The target is a DUF1203 domain-containing protein from Eurotiomycetidae.

Target sequence: MSLLLTLNRSPLKFIPLPAALDVSKPGTIVETAKDQSSYPCRRCLKDSSPGDEIYLISYNPFLGESPYTGPDPIFVHQRDCMFKLEDEKDVVPDQQRRRKLSVRAYNAEHMMINNGVVDGVDLEAKAGEMFADLDVKYIHVHYAGAGCFAVKIERK

Starting minibinder: MTLTIDMGSPDPEASYHRTKRRFERLARELGRSGEATPEELARRRRLLDAAELYLRGERRRRQ

A model of the two together, with the target as the first chain:
Amino acid sequence: MSLLLTLNRSPLKFIPLPAALDVSKPGTIVETAKDQSSYPCRRCLKDSSPGDEIYLISYNPFLGESPYTGPDPIFVHQRDCMFKLEDEKDVVPDQQRRRKLSVRAYNAEHMMINNGVVDGVDLEAKAGEMFADLDVKYIHVHYAGAGCFAVKIERK
Amino acid sequence: MTLTIDMGSPDPEASYHRTKRRFERLARELGRSGEATPEELARRRRLLDAAELYLRGERRRRQ
Repeated sequence: MSLLLTLNRSPLKFIPLPAALDVSKPGTIVETAKDQSSYPCRRCLKDSSPGDEIYLISYNPFLGESPYTGPDPIFVHQRDCMFKLEDEKDVVPDQQRRRKLSVRAYNAEHMMINNGVVDGVDLEAKAGEMFADLDVKYIHVHYAGAGCFAVKIERK
Repeated sequence: MTLTIDMGSPDPEASYHRTKRRFERLARELGRSGEATPEELARRRRLLDAAELYLRGERRRRQ
């Protein structure tokens, strides 16, 4: 028996990466995914299959500057891919639900004013708690292991 | 069984309170019977609490 609780018209907006990323910049690496779990794509928010061709690029998810801002390494599929909310069973993409996540909240000056580590199944609750503070303007989610940027969340 | 809070309704606080009452009744029944684990119930309660906090912040933003 299970009791599910859901938020219809969730107040969270997951912000995907732009479809056009600069993969030609210096330092870009081309890899072939060796397993399913080590190459999560940030553009479509799905894991990779072994054999997938992957770019590893330096990407700055911040639109301003503070001591907390800077670029992070991200994986993206070489093939055209895009995030489709209708492919997901939950507001939180399954790629993130399966992982432990570092959740970081930033204000308008791009200073980190709240953070925590949660199992991905609790991401929606954690982000909702953080957004109850009106000084929080956006949230960055990082995978807790290697610490790399995964996705941005805003209020709807 | 799925309980839903409609965060986009004209009165999301009413939806929250109705859902909270239903959740608390069902959680007691399932906990007493052993049909739901304490961790499963705690996870659902965290989402319920987050919704309340979000709605309080939303009300202040509109004032």

None of these binders has been made or assayed, so every structure and every effect on binding is a prediction.

Q: What happens when the first round makes the mutation Tyr54Phe in the binder's second helix?

A: The prediction comes out about level, and the starting design remains the incumbent. Either ring rests against the target's Pro11 and Phe131, which suggests that the tyrosine hydroxyl adds little.

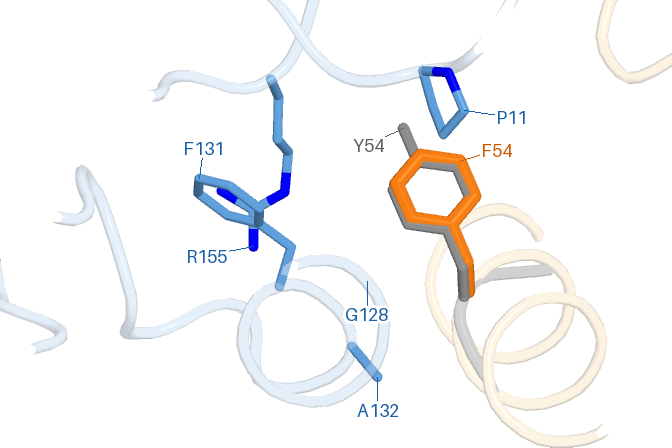
Tyr54Phe near the target's Pro11 and Phe131, with the old side chain in gray, the new one in orange and target residues in blue. Dashes in these pictures mark polar contacts in a single prediction; only those that persist from model to model count as bonds in the text.

Q: One turn along that helix, how does Gly57Ala fare?

A: It comes out ahead in the prediction and becomes the incumbent. Glycine only grazes the target's Ala132 and Leu134, whereas alanine settles against Ala132. The added methyl group probably fills a small gap, and alanine also suits a helix better.

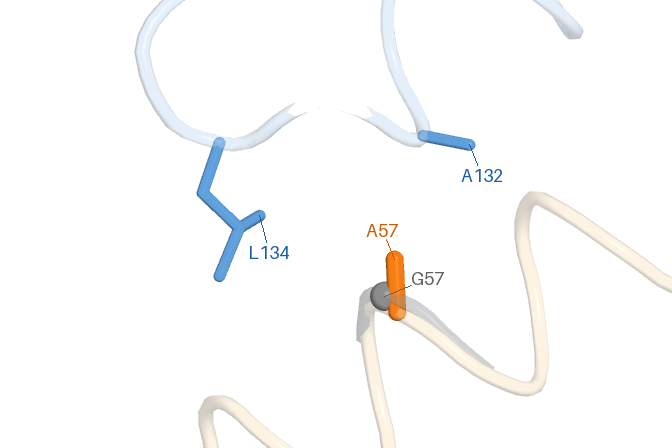
Gly57Ala beside the target's Ala132 and Leu134.

Q: What about the opposite exchange, Ala50Gly, in the same helix?

A: It is predicted to destabilize the complex severely. Ala50 sits against Ala125 and Glu129 on a target helix, and with glycine no reliable binding arrangement emerges. Losing that snug contact while loosening the binder's helix may be more than this design can absorb.

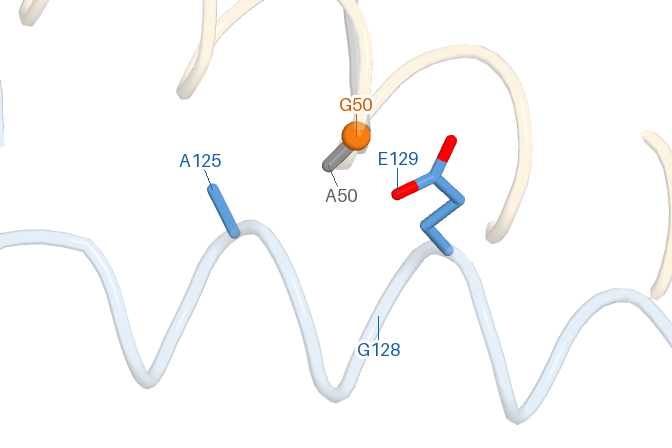
Ala50Gly facing the target's Ala125, Gly128 and Glu129.

Q: Does Leu30Ile, in the binder's first helix, make a difference?

A: The modelled interface deteriorates. Both isomers touch the target's Leu3, and the binder's Tyr54 even gains contact with the target's Arg155, so the contacts do not explain the decline. Isoleucine branches close to the backbone and may fit the helix less comfortably.

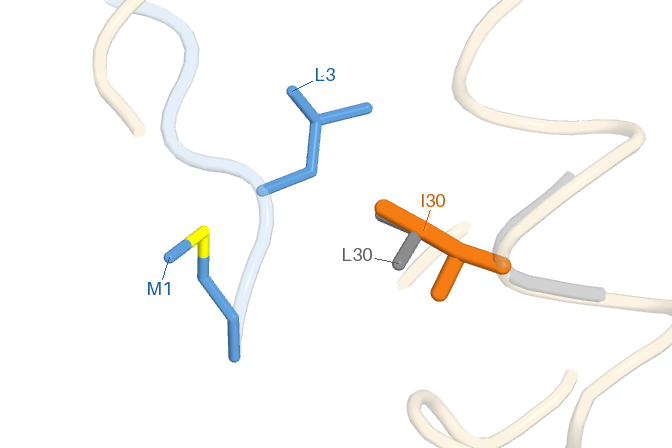
Leu30Ile near the target's Met1 and Leu3.

Q: What does Met7Ile do in the loop after the binder's strand?

A: It comes out far behind in the prediction. Met7 lies against the target's Leu7 and Pro11, and its backbone hydrogen-bonds to the target's Asn8. The isoleucine variant cannot be placed with confidence. Both residues are hydrophobic, so shape is the likely issue: isoleucine has less reach and crowds its own backbone.

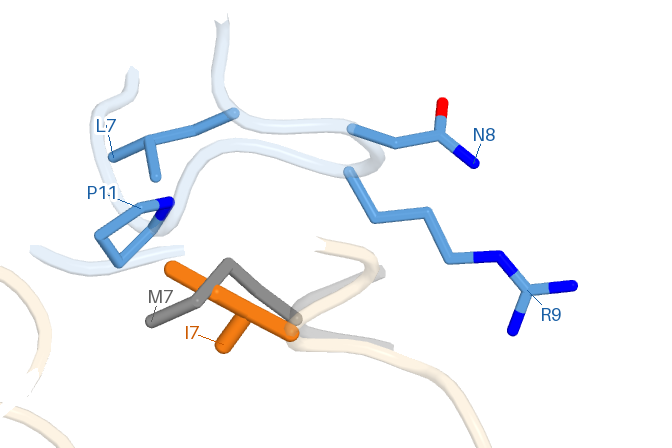
Mutation Met7Ile alongside the target's Leu7, Asn8 and Pro11.

Q: Back in the second helix, what follows from Arg46Phe?

A: The modelled interface deteriorates sharply, leaving no dependable pose. Arg46 forms a salt bridge with the target's Asp122. A phenyl ring offers that carboxylate neither a positive charge nor a hydrogen bond, which plausibly accounts for the loss.

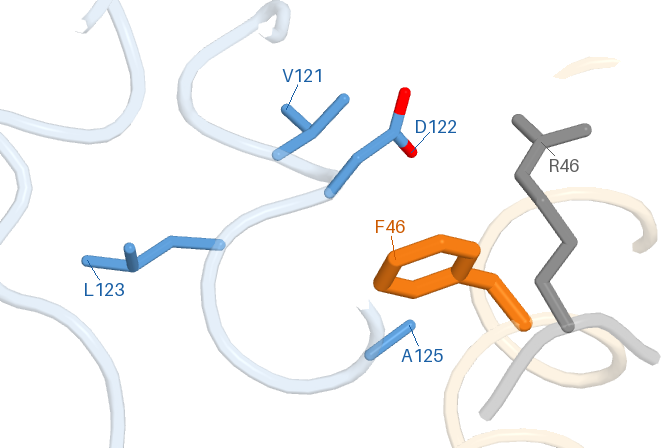
Arg46Phe near the target's Val121, Asp122 and Ala125.

Q: And next door, with Leu47Lys?

A: The mutation is predicted to destabilize the complex greatly. Leu47 nestles between the target's strand, at Leu5 and Leu7, and its helix, at Glu124 and Ala125. Lysine yields no trustworthy complex, probably because burying a charge in this largely nonpolar spot is costly, even with a glutamate nearby.

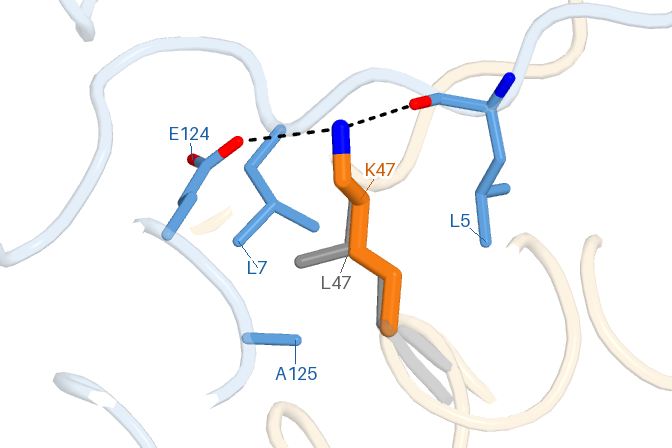
Leu47Lys among the target's Leu5, Leu7, Glu124 and Ala125.

Q: Where does Leu53Phe, further along the second helix, leave the design?

A: It ends up well behind the incumbent in the prediction, by a large margin and without a credible pose. Leu53 only brushes the target's Glu129 and Ala132, so lost contact hardly explains it. A rigid ring may be too bulky where the two helices meet.

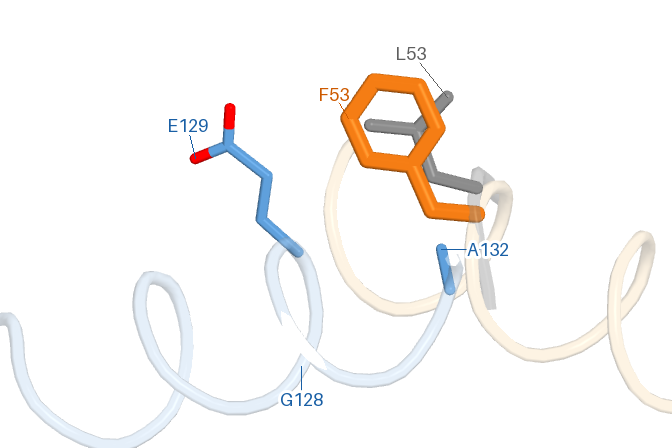
Leu53Phe opposite the target's Gly128, Glu129 and Ala132.

Q: What comes of Thr2Val + Leu3Trp + Asp6Tyr + Ala27Thr, in the binder's strand and first helix?

A: The modelled interface deteriorates, and the binder shifts position. Its Leu3 had touched the target's Leu3 and paired through the backbone with the target's Leu4 and Thr6. Trp3 instead lies against the target's Pro11, Glu124 and Gly128, hydrogen-bonding to Glu124.

Val2 gives up threonine's contact with the target's Leu4, and Tyr6 gives up aspartate's contact with the target's Asn8 and salt bridge to Arg9. Binder position 27 has no lasting contact either way. The binder's Met1 and Thr4 also lose hydrogen bonds. Disrupted strand pairing is a likely cause, though no single mutation can be blamed.

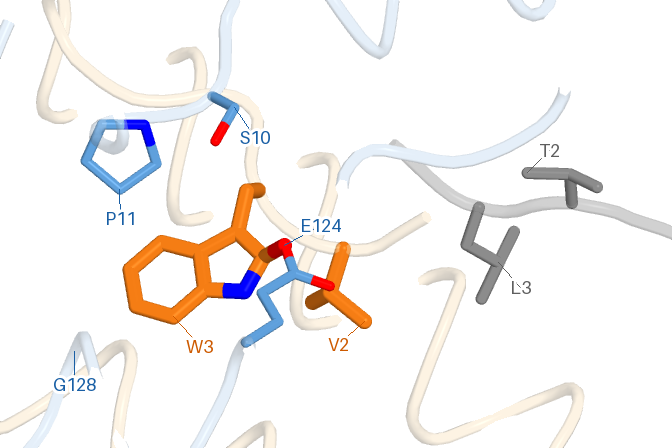
Leu3Trp and Thr2Val, with the old binder laid onto the new pose and the target's Pro11, Glu124 and Gly128 drawn.

Q: How does the next round go, with Arg43Lys in the second helix?

A: It falls far behind in the prediction. Arg43 leans on the target's Val121 and Asp122 and forms a salt bridge with the latter. Lysine keeps the charge, yet no convincing pose survives. Arginine's longer reach and broad, flat tip may matter more than charge alone.

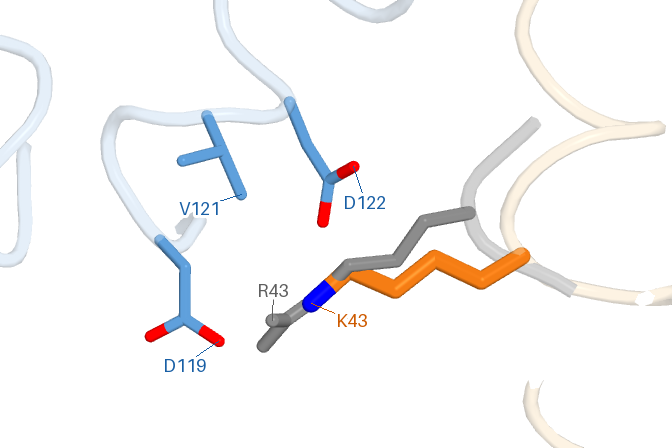
Arg43Lys near the target's Asp119, Val121 and Asp122.

Q: What if the mutation is Arg43Glu?

A: This too is predicted to destabilize the complex badly, with no well-defined placement. Glutamate would bring a negative charge toward the target's Asp122. Repulsion may contribute, but since lysine also fares poorly, the loss of arginine's shape is the explanation that fits both.

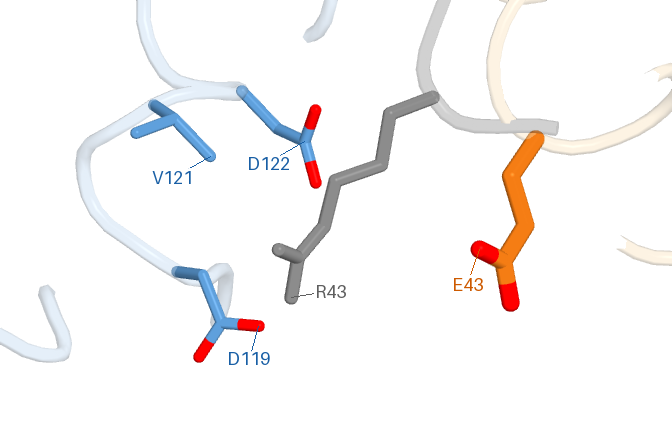
Arg43Glu with the target's Asp119, Val121 and Asp122.

Q: What is the effect of Leu3Gly + Asp6Tyr + Met7Asp + Ala50Val, spanning the binder's strand, loop and second helix?

A: The modelled interface deteriorates drastically, and the binder's position becomes uncertain. Gly3 removes the side chain that meets the target's Leu3, and Tyr6 cannot form the salt bridge to the target's Arg9. Asp7 puts a charge where methionine met the target's Leu7 and Pro11, while Val50 adds bulk by the target's Ala125 and Glu129. Any of these could contribute.

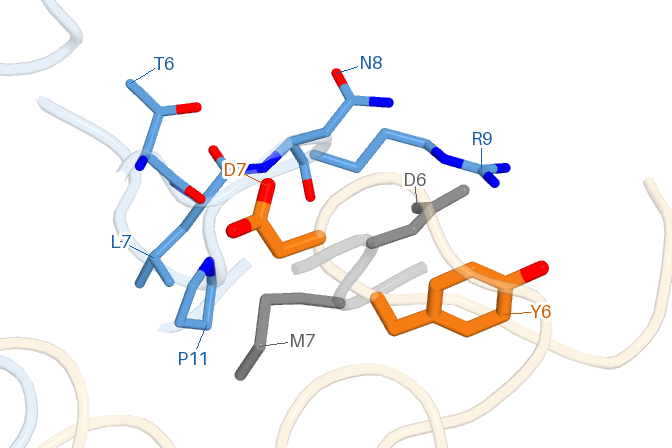
Met7Asp and Asp6Tyr, with the variant laid onto the earlier pose beside the target's Leu7, Asn8, Arg9 and Pro11.

Q: How does Arg44Ser, in the second helix, turn out?

A: It is predicted to stabilize the complex and takes over as the incumbent, with Ala57 retained. Arg44 lies across the target's Leu4 and Leu5 and hydrogen-bonds to the backbone of the target's Leu3. Serine bonds to the backbone of both Leu3 and Leu5.

The binder's Met1 and Leu41 now touch the target's Leu3, although the binder's Thr2 loses its hold on the target's Leu4. A small polar side chain seems to let the helix sit more snugly against the target's strand.

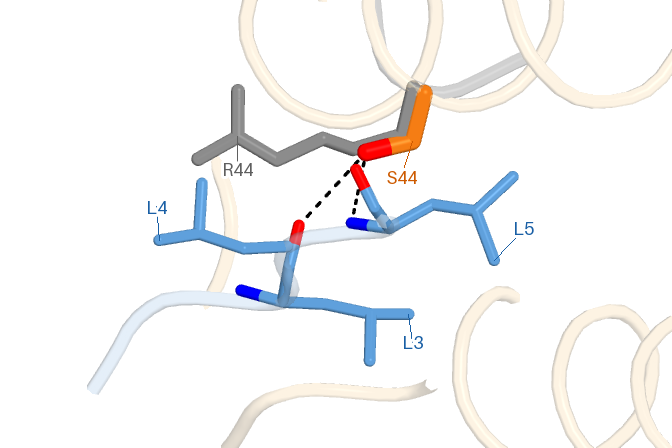
Arg44Ser beside the target's Leu3, Leu4 and Leu5.

Q: With that incumbent, what does Leu47Met do?

A: It comes out behind in the prediction. Methionine keeps leucine's contacts with the target's Leu5, Leu7, Glu124 and Ala125 but loses the one with Thr6. A new backbone hydrogen bond from the binder's Glu35 to the target's Met1 does not compensate. Taken with the lysine result, this suggests a preference for a compact, branched, nonpolar side chain.

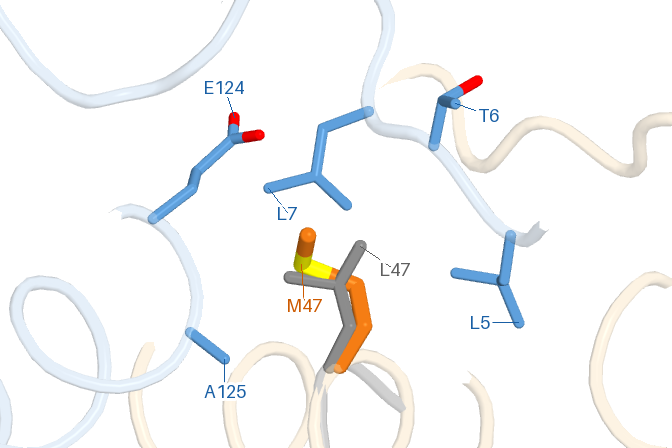
Leu47Met among the target's Leu5, Thr6, Leu7, Glu124 and Ala125.

Q: What does Ala50Gly do now that the binder carries Ser44?

A: The modelled interface deteriorates, though less than before. Alanine's contact with the target's Ala125 and Glu129 fades to a light touch on these and Gly128. The binder's Leu53 and Tyr54 gain contact with the target's Glu129 and Gly128, respectively.

Meanwhile the binder's Ile5 loses the target's Leu5, and its Leu41 and Ser44 lose their contact and hydrogen bond with the target's Leu3. Closer contact along the target's helix may come at the expense of its strand.

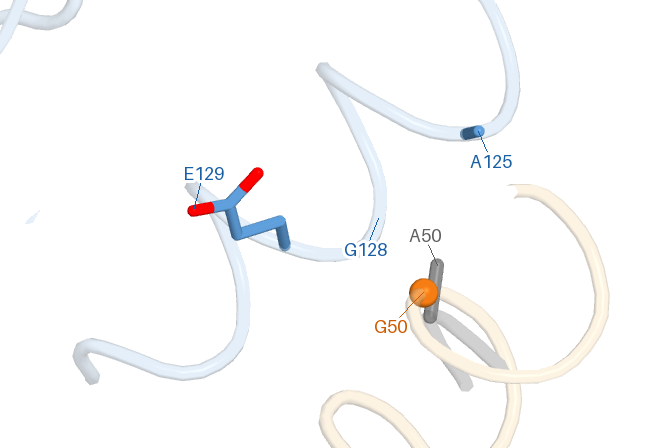
Ala50Gly in the Ser44 design, facing the target's Ala125, Gly128 and Glu129.

Q: How does Thr2Ile + Met7Phe + Phe23Arg + Ala50Gly compare, with mutations in the binder's strand, loop and both helices?

A: The combination comes out ahead in the prediction and becomes the incumbent. Ile2 rests on the target's Leu4, which threonine only skimmed. Phe7 preserves methionine's contacts with the target's Leu7 and Pro11 and its backbone bond to Asn8. Arg23 largely gives up phenylalanine's contact with the target's Leu3. Gly50 again touches only lightly, while the binder's Leu53 and Tyr54 meet the target's Glu129 and Gly128.

The binder's Asp6 gains a hydrogen bond to the target's Asn8, but its Gly8 loses one to the target's Arg9, and its Met1 and Leu30 lose contact with the target's Leu3. Since Ala50Gly alone sets the same incumbent back, the other mutations apparently offset it or change its effect, but none can be credited individually.

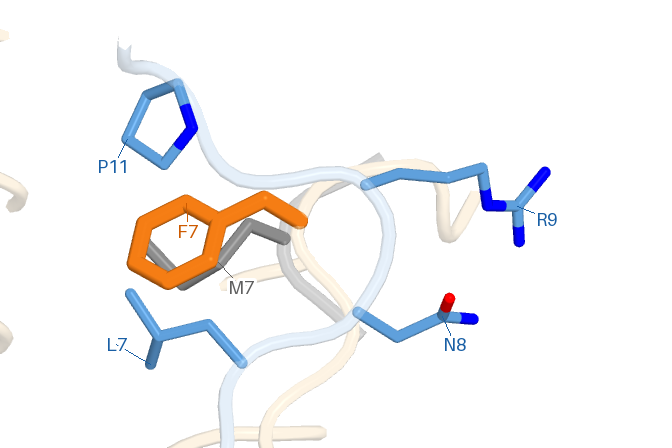
Met7Phe alongside the target's Leu7, Asn8, Arg9 and Pro11.

Q: What about Ala36Gly, in the loop between the binder's helices?

A: It is predicted to destabilize the complex. Alanine grazes the target's Met1 and Leu3, and glycine only Met1. Elsewhere the binder gains: Leu30 meets the target's Met1, Ser44 meets the target's Leu5, and Arg43 recovers its salt bridge to the target's Asp122. The contacts therefore leave the result unexplained, though a floppier loop could be responsible.

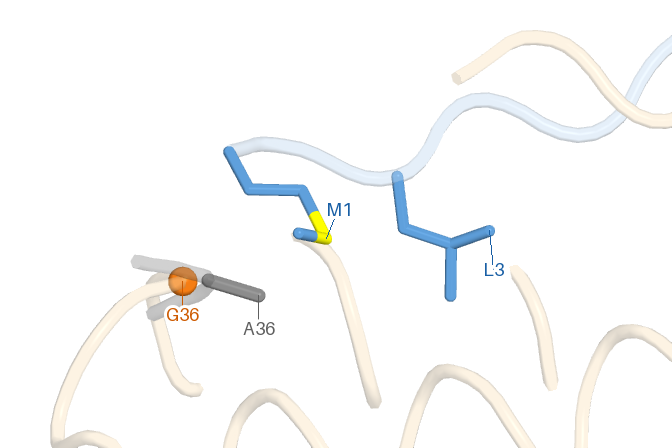
Ala36Gly near the target's Met1 and Leu3.

Q: What does Tyr54Phe do in the present incumbent?

A: The modelled interface is essentially unchanged, and tyrosine stays. Both rings contact the target's Pro11, Gly128 and Phe131, so the hydroxyl again appears dispensable.

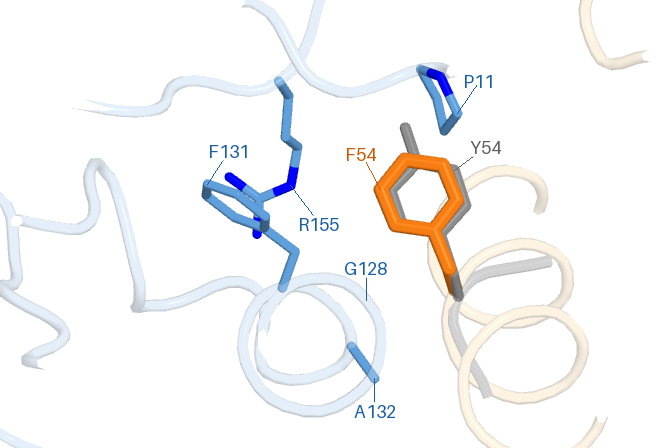
Tyr54Phe near the target's Pro11, Gly128 and Phe131.

The best design overall carries Thr2Ile + Met7Phe + Phe23Arg + Arg44Ser + Ala50Gly + Gly57Ala. It comes out far ahead of the start in the prediction, with a confidently modelled interface.

Final sequence: MILTIDFGSPDPEASYHRTKRRRERLARELGRSGEATPEELARSRRLLDGAELYLRAERRRRQ

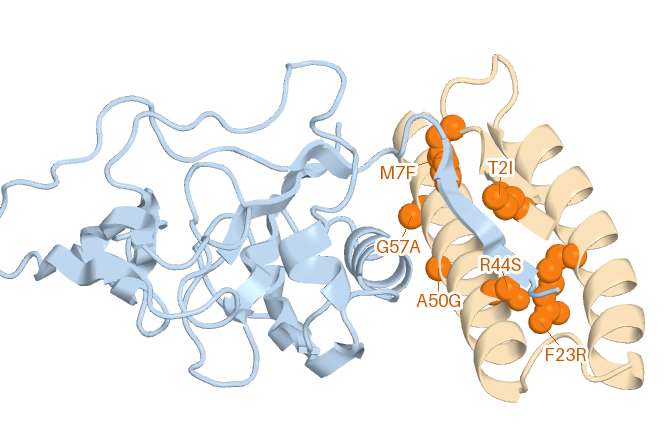
The whole final complex, with the target in pale blue, the binder in pale orange and the side chains that differ from the start as orange spheres.

Q: So what does this target want from a binder?

A: The predictions favor a strand whose backbone pairs with the target from Ser2 to Asn8. In the best design, nonpolar residues at binder positions 2, 3 and 5 meet the target's leucines, and Asp6 pairs with the target's Arg9. At binder position 7, methionine or phenylalanine can cover the target's Leu7 and Pro11, while isoleucine fares poorly.

Along the binder's second helix, they favor Leu47 between the target's strand and helix, and a small polar Ser44 beside that strand. Arginine is preferred at 46, for the salt bridge to the target's Asp122, and at 43, although in the best design Arg43 rests on the target's Val121 without a bridge. Either aromatic ring tried at 54 suits the target's Pro11 and Phe131, and alanine at 57 suits its Ala132. Position 50 is small in every incumbent, but glycine helps the design along only as part of a combination, if at all.

The predictions argue against disturbing the strand pairing, replacing Arg43 or Arg46, putting a charge or a methionine at 47, and enlarging Leu53 to phenylalanine. They also favor leaving the binder's Leu30 and Ala36 alone.